The target is a GCN5-related N-acetyl-transferase from Algoriphagus.

Target sequence: MFYDLLYRPRKSRFEIEVEDHVYAYIYFRKNEDRFELFFTFVPEEFRGKGIGEDLVLKTLDFIKKSGWQEIATCPFILAIKSKVARSHPRRSNRQFQSV

Starting nanobody, numbered sequentially along the chain: QVQLQESGGGSVQAGGSLTLSCAASGYTSSNYVRGWFRQAPGKENEGVAAIESSTGDTTYADSVKGRFTISRDNAKDTVYLRMNSLKPEDTAIYYCASVDIDEDFDPSDTYWGQGTQVTVSS

Modelled complex:
């Protein structure tokens, strides 16, 4: 699935349009240079298709490339981040990991 | 499938404390992210604290950091939210939510409790 990420600061959300006028989205609060990502929604008809993960990964990538920080308080976002970290362990960290 | 039951809500004066519990049943996964959302009248549902089972890592919303503490008791399959220095702005329905991360998952794999009311009077 190929969805463009839309940044909607007036609605305080990142979104993708999964169908004409139908959106999956992440709500945020922004202070200084940090996004607090606190809620994720995927329309029921579009669940189970990887759309929520795609939305989260694109949002995190957008924030990173923009030079901003993020924290996530939404368990789904945190679960996605954990899944990615376990699938692609940091190899350079073996030399510098504390024991 | 997992079932979540919240408890510990109630009414307190500003500056008071409450501890919420979220007991899981029917659950077999040892890898999860669990947390608490809250929804105040006329506001969006917002995540306030979460804990990852494998690392013990915790995350807090800025509005509750230093006042709220999330913890777990794996032997009881229970997650707690200790809320200190409560403010009227903390008044909301608090929901427990859980995502299993042992296997492939998607957003529809989020399990929700039924919610418990917290009311903080000024």
């Amino acid at each position: 699935m190929f969805y463009d990420l839309l940044y909607r600061p007036r609605k305080s959300r990142f979104e993708i349009e999964v169908e004409d006028h139908v959106y999956a989205y992440i709500y945020f609060r922004k202070n200084e240079d940090r996004f607090e990502l606190f809620f994720t929604f995927v329309p029921e008809e579009f669940r189970g298709k990887g759309i929520g993960e795609d939305l989260v990964l694109k949002t995190l990538d957008f924030i990173k490339k923009s030079g901003w920080q993020e924290i996530a308080t939404c368990p789904f976002i945190l679960a996605i981040k954990s899944k990615v970290a376990r699938s692609h362990p940091r190899r350079s960290n073996r030399q510098f990991q504390s024991v | 499938q997992v079932q979540l039951q919240e408890s510990g809500g109630g009414s307190v004066q500003a500056g008071g404390s409450l501890t919420l519990s979220c007991a899981a049943s029917g659950y077999t996964s040892s890898n999860y992210v669990r947390g608490w959302f809250r929804q105040a009248p006329g506001k969006e549902n917002e995540g306030v604290a979460a804990i990852e089972s494998s690392t013990g890592d915790t995350t807090y919303a800025d509005s509750v950091k230093g006042r709220f503490t999330i913890s777990r008791d794996n032997a009881k399959d229970t997650v707690y939210l200790r809320m200190n220095s409560l403010k009227p702005e903390d008044t909301a329905i608090y929901y427990c939510a859980s995502v299993d991360i042992d296997e492939d998952f998607d957003p529809s794999d989020t399990y929700w409790g039924q919610g418990t009311q917290v009311t903080v009077s000024s």

All structures and binding effects here come from computation rather than measurement.

Is the binder predicted to be worse after V33L, in CDR1, than the reference (the best design so far)?

Result: Yes, far worse. V33 rests against target P75, L78 and A79, whereas the leucine variant has no reliable pose. This helical surface probably leaves little room for an extra carbon.

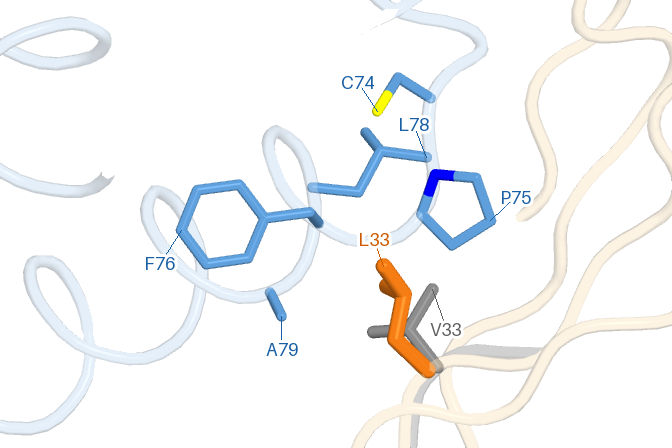
V33L (old side chain gray, new orange) is overlaid on the reference pose near target P75, L78 and A79 (blue). The close-ups each come from a single predicted structure, whose polar contacts are dashed; some don't hold up in repeat predictions, and the text doesn't count them.

Is the CDR2 variant T59A a weaker or stronger partner for the target?

Result: Much weaker, the prediction suggests. T59 only grazes target A72, T73 and L78, yet with alanine the binder cannot be placed confidently. Such light contacts do not explain so large a loss.

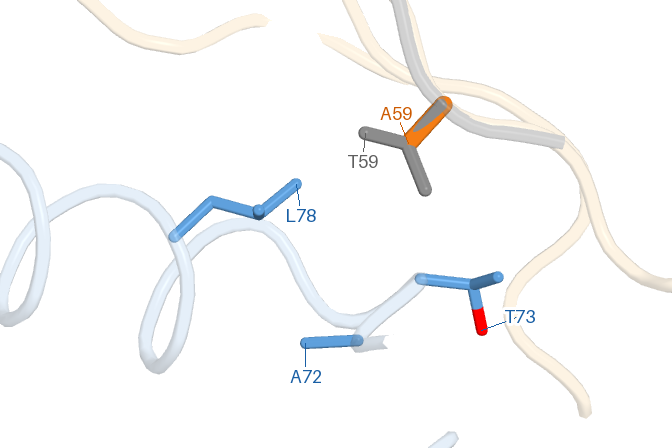
T59A is overlaid on the reference pose near target A72, T73 and L78.

How does the CDR3 variant D106F stack up against the reference on predicted binding?

Result: Far behind it. D106 lies against target G48, in a loop. Phenylalanine trades a small charged group for a bulky nonpolar ring, and no convincing pose emerges.

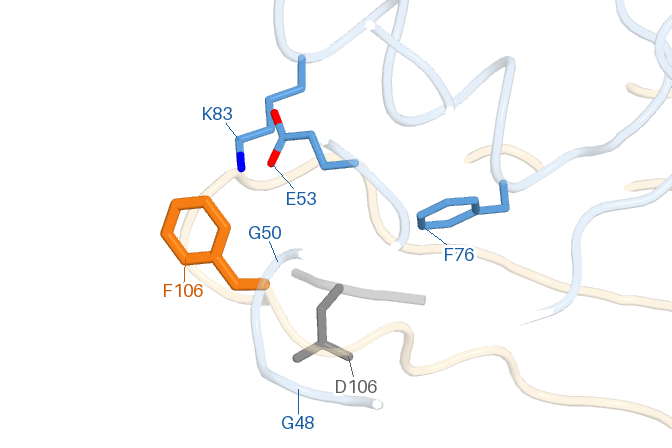
D106F is overlaid on the reference pose near target G48 and F76.

Does V99Y, in CDR3, render the binder less effective in the model?

Result: Yes, much less. V99 sits on target P75 and A79, and tyrosine leaves the pose uncertain. As at binder position 33, a compact side chain seems to fit this helix better.

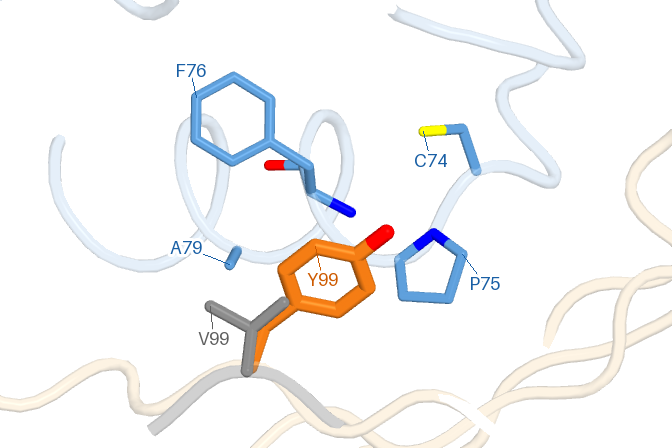
V99Y is overlaid on the reference pose near target P75 and A79.

Does A50Y, in CDR2, weaken or strengthen predicted binding?

Result: It weakens it greatly. A50 brushes target T73, P75 and L78, and the variant finds no dependable pose. Light contact need not mean spare room, and the gap may be too narrow for a ring.

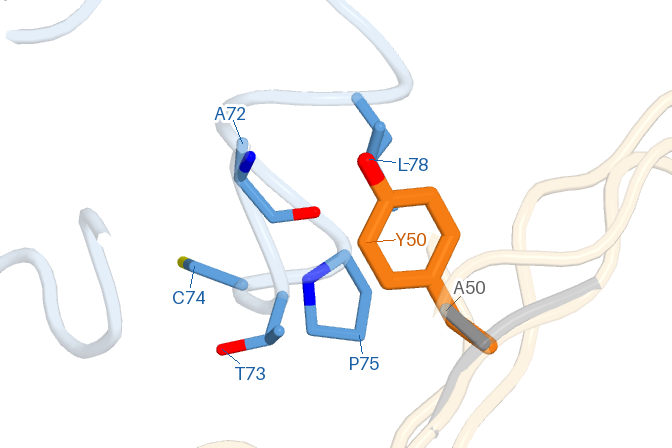
A50Y is overlaid on the reference pose near target T73, P75 and L78.

Is the CDR3 variant P107E expected to bind the target worse?

Result: No, far better. Proline contacts only target F76, while glutamate reaches V42 and R47 as well. Next door, binder D106 gains a hydrogen bond to the backbone of target G48.

Replacing rigid proline may let the loop settle more closely. A negative charge could also suit the neighborhood of R47, though no salt bridge is seen. P107E is carried forward in the new reference.

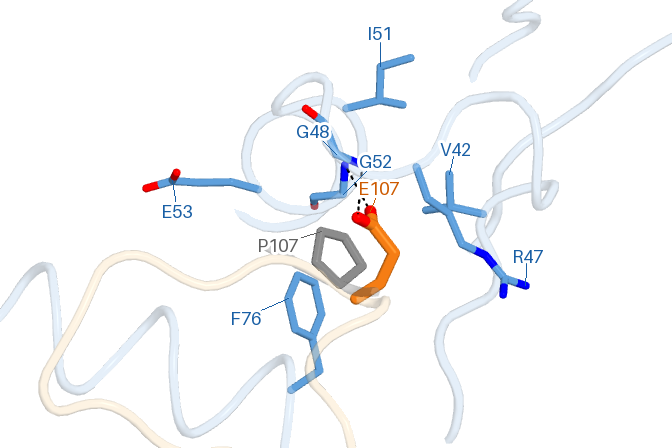
P107E is shown with target V42, R47, G48 and F76.

Is the binder predicted to be worse than the reference after I101Y, in CDR3?

Result: Yes, far worse. I101 lies on target A79 and makes a backbone hydrogen bond to R86. With tyrosine the pose shifts, and the ring meets target F38 instead. Binder E52 loses its hydrogen bond to target S82, and binder D106 its packing on G48. The ring may be too large for the original site.

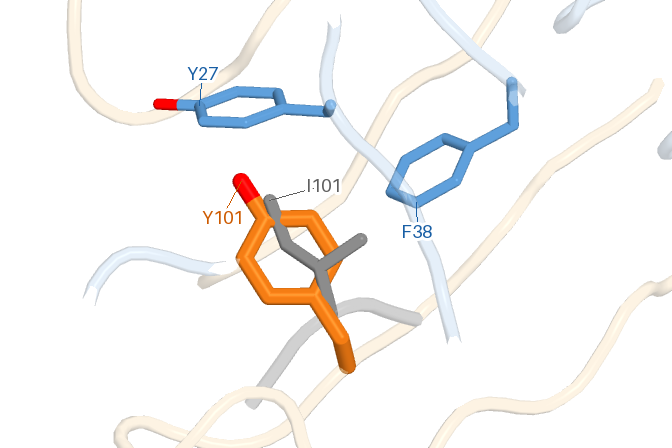
I101Y is shown near target Y27 and F38, with the old binder overlaid on the new pose.

Is the CDR3 variant F105D a weaker or stronger partner?

Result: Much weaker, by prediction. F105 covers target F76, A79, I80 and K83, and aspartate yields no trustworthy pose. Despite the lysine, this patch is mostly nonpolar and probably a poor home for a short, charged side chain.

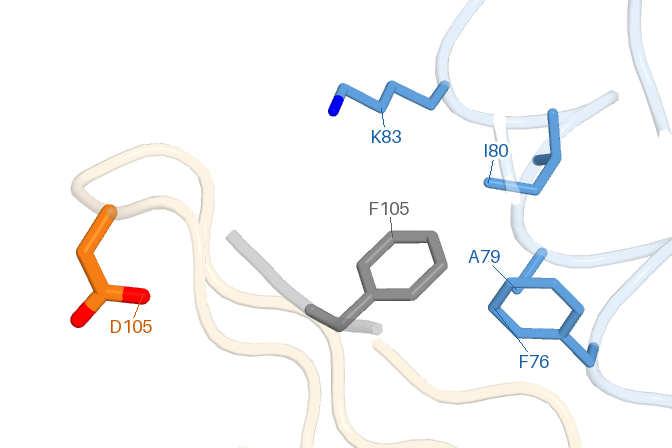
F105D is overlaid on the reference pose near target F76, A79, I80 and K83.

How does D106I stack up against the reference on computed binding?

Result: Far behind it. D106 both touches target G48 and hydrogen-bonds to its backbone. Isoleucine, whose side chain cannot form hydrogen bonds, makes no lasting contact, and the binder adopts a different pose.

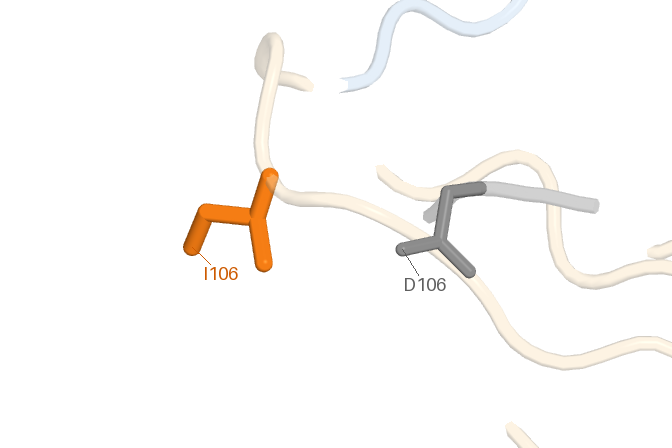
D106I is shown with the old binder overlaid on the new pose and no target residue near enough to draw.

Is T59Y expected to render the binder less effective?

Result: No, about equally effective. Threonine's faint contacts with target I71, A72, T73 and L78 give way to tyrosine packing on L78. Given the result with alanine, this position may need some bulk or a hydroxyl group, which both threonine and tyrosine supply. The reference keeps T59.

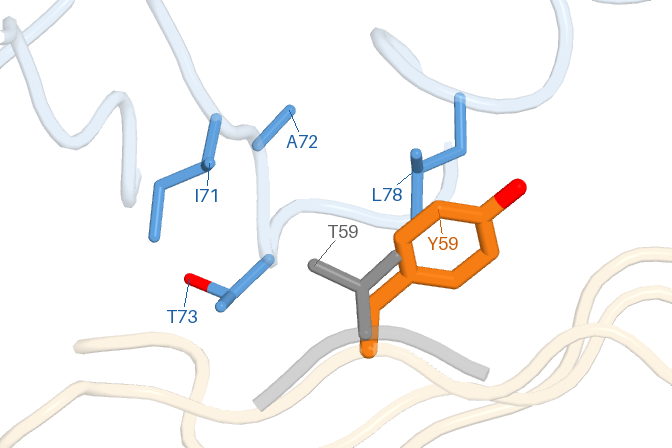
T59Y is shown with target I71, A72, T73 and L78.

Does D106N weaken or strengthen modelled binding?

Result: It weakens it sharply. Asparagine is close to aspartate in size and can form hydrogen bonds, yet the pose becomes unreliable. The contact with target G48 may depend on the charged carboxylate, a stronger acceptor than an amide.

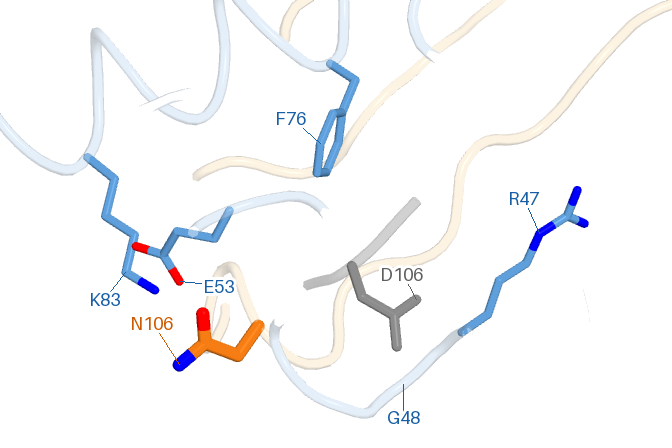
D106N is overlaid on the reference pose near target R47 and G48.

Is the F105Y variant predicted to bind worse?

Result: Yes, far worse. Tyrosine adds only a hydroxyl to the ring that covers target F76, A79, I80 and K83, but no credible pose remains. Together with F105D, this suggests the patch disfavors polar groups, though crowding could also contribute.

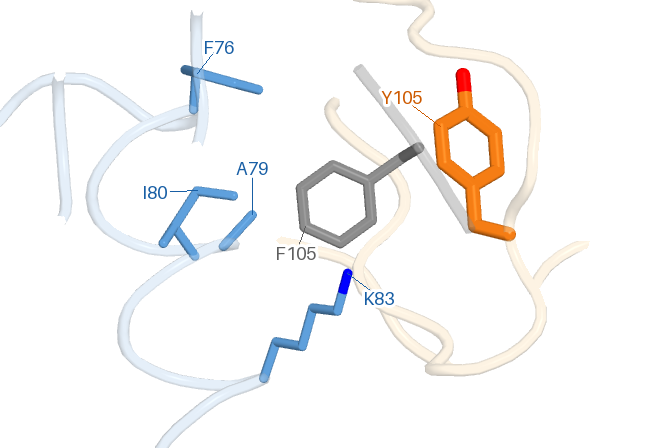
F105Y is overlaid on the reference pose near target F76, A79, I80 and K83.

Is the binder expected to be worse after D106Y than the reference is?

Result: Yes, by a wide margin, and its placement is uncertain. Tyrosine's hydroxyl sits at the far end of a large ring, probably unable to reproduce aspartate's close hydrogen bond to target G48.

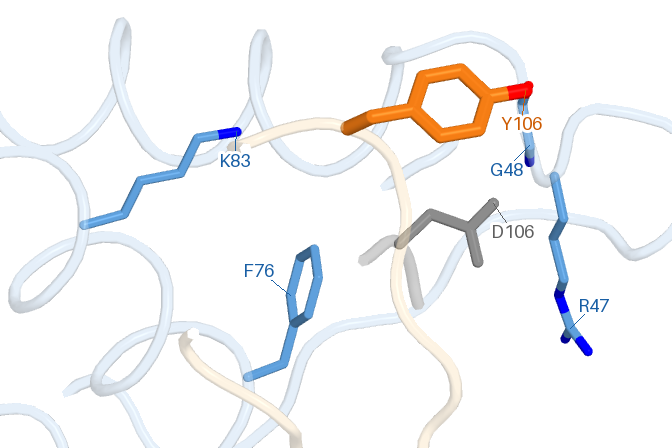
D106Y is overlaid on the reference pose near target R47, G48 and F76.

Is the D106E variant a weaker or stronger partner?

Result: Much weaker, according to the model, with no settled pose. Glutamate keeps the charge but adds a carbon, so the contact with target G48 appears to depend on length too.

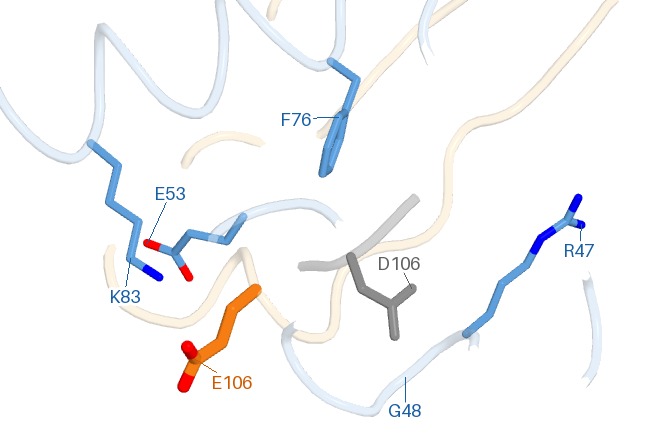
D106E is overlaid on the reference pose near target R47, G48 and E53.

How does D106G compare with the reference on predicted binding?

Result: It falls far behind, without a dependable pose. Glycine removes the side chain that meets target G48 and may loosen CDR3. Excess bulk therefore seems unlikely to explain every loss at this position.

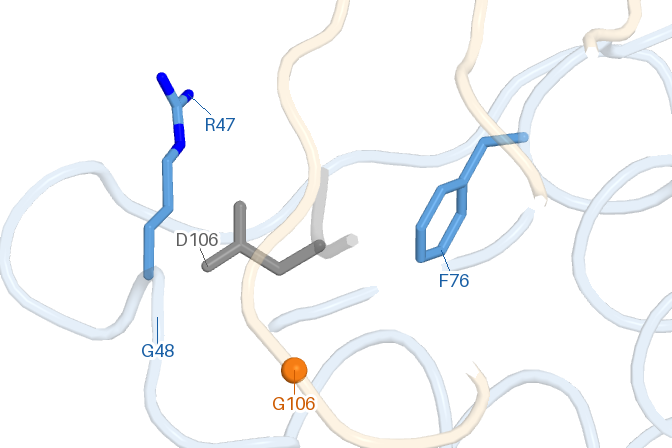
D106G is overlaid on the reference pose near target R47, G48 and F76.

Does A97V, at the base of CDR3, make the binder less effective in the model?

Result: No, more effective. Alanine scarcely reaches target P75, whereas valine packs against it, plausibly filling a small nonpolar gap. Elsewhere, binder N31 gains a hydrogen bond to target R86, while binder I101 loses its backbone bond to that residue. A97V joins P107E in the new reference.

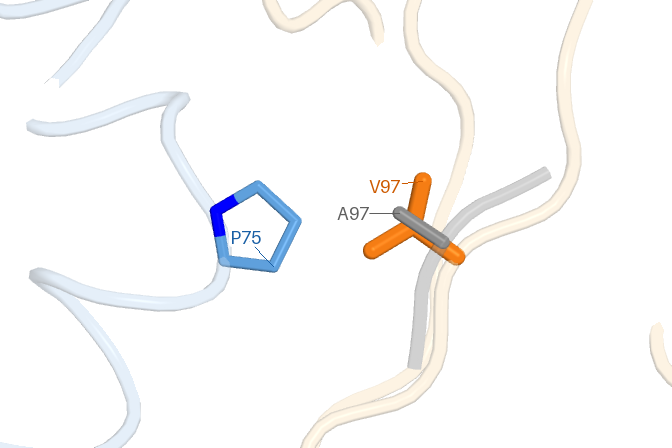
A97V is shown with target P75.

With V97 in place, does D106E weaken or strengthen predicted binding?

Result: It weakens it greatly again. Glutamate touches target G48 but lacks aspartate's hydrogen bond. The pose shifts and binder V97 loses its packing on target P75, suggesting that extra length here disturbs other parts of the interface.

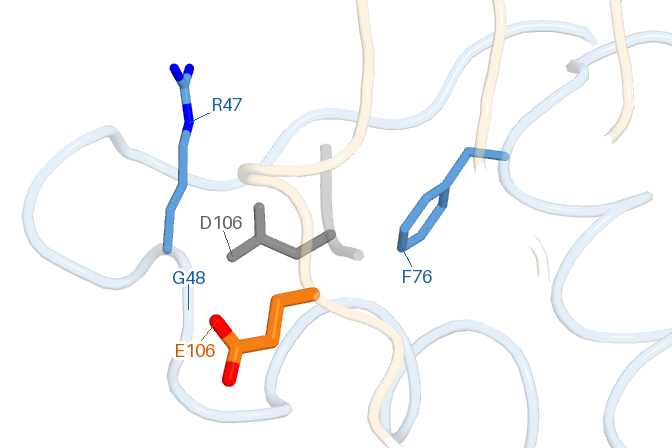
D106E is shown with target R47, G48 and F76.

The best design overall carries P107E and A97V. It is predicted to bind far better than the starting nanobody, with a confidently modelled interface.

Final sequence: QVQLQESGGGSVQAGGSLTLSCAASGYTSSNYVRGWFRQAPGKENEGVAAIESSTGDTTYADSVKGRFTISRDNAKDTVYLRMNSLKPEDTAIYYCVSVDIDEDFDESDTYWGQGTQVTVSS

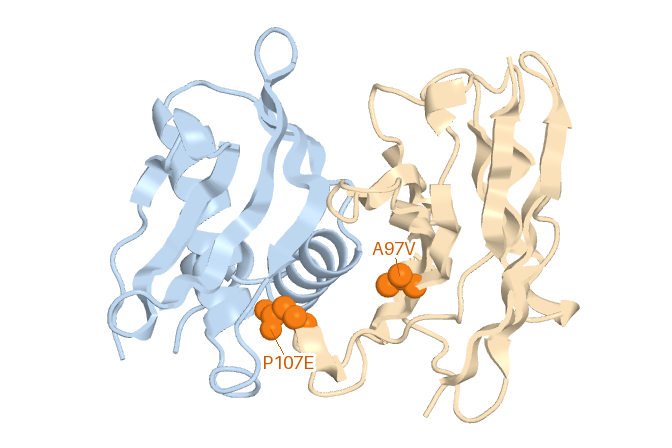
The final complex shows the target in pale blue, the binder in pale orange and the substituted side chains as orange spheres.

The predictions favor closely fitted nonpolar side chains on the target helix that runs from P75. Binder V33, V97 and V99 gather around P75, I101 lies on A79, and F105 covers F76, A79, I80 and K83. The modest step from alanine to valine helps at 97, but leucine at 33, tyrosine at 50, 99 or 101, and polar replacements for F105 are best avoided.

At the target's G48 loop, they favor aspartate at binder position 106, apparently for both its length and its charge, as every replacement tried fares far worse. Glutamate is preferred to proline at 107, where it lies against target V42, G52 and F76 in the final model. Binder position 59 accepts threonine or tyrosine, but alanine is disfavored.

Other modelled contacts go untested by substitution. Binder F37 packs on target F39, C74 and P75, and binder G47 pairs its backbone with target F38. Binder E46 and D62 form salt bridges with target R29 and R34, respectively, while binder N31 and E52 hydrogen-bond to target R86 and S82. Keeping these aromatic, acidic and polar partners is the cautious choice.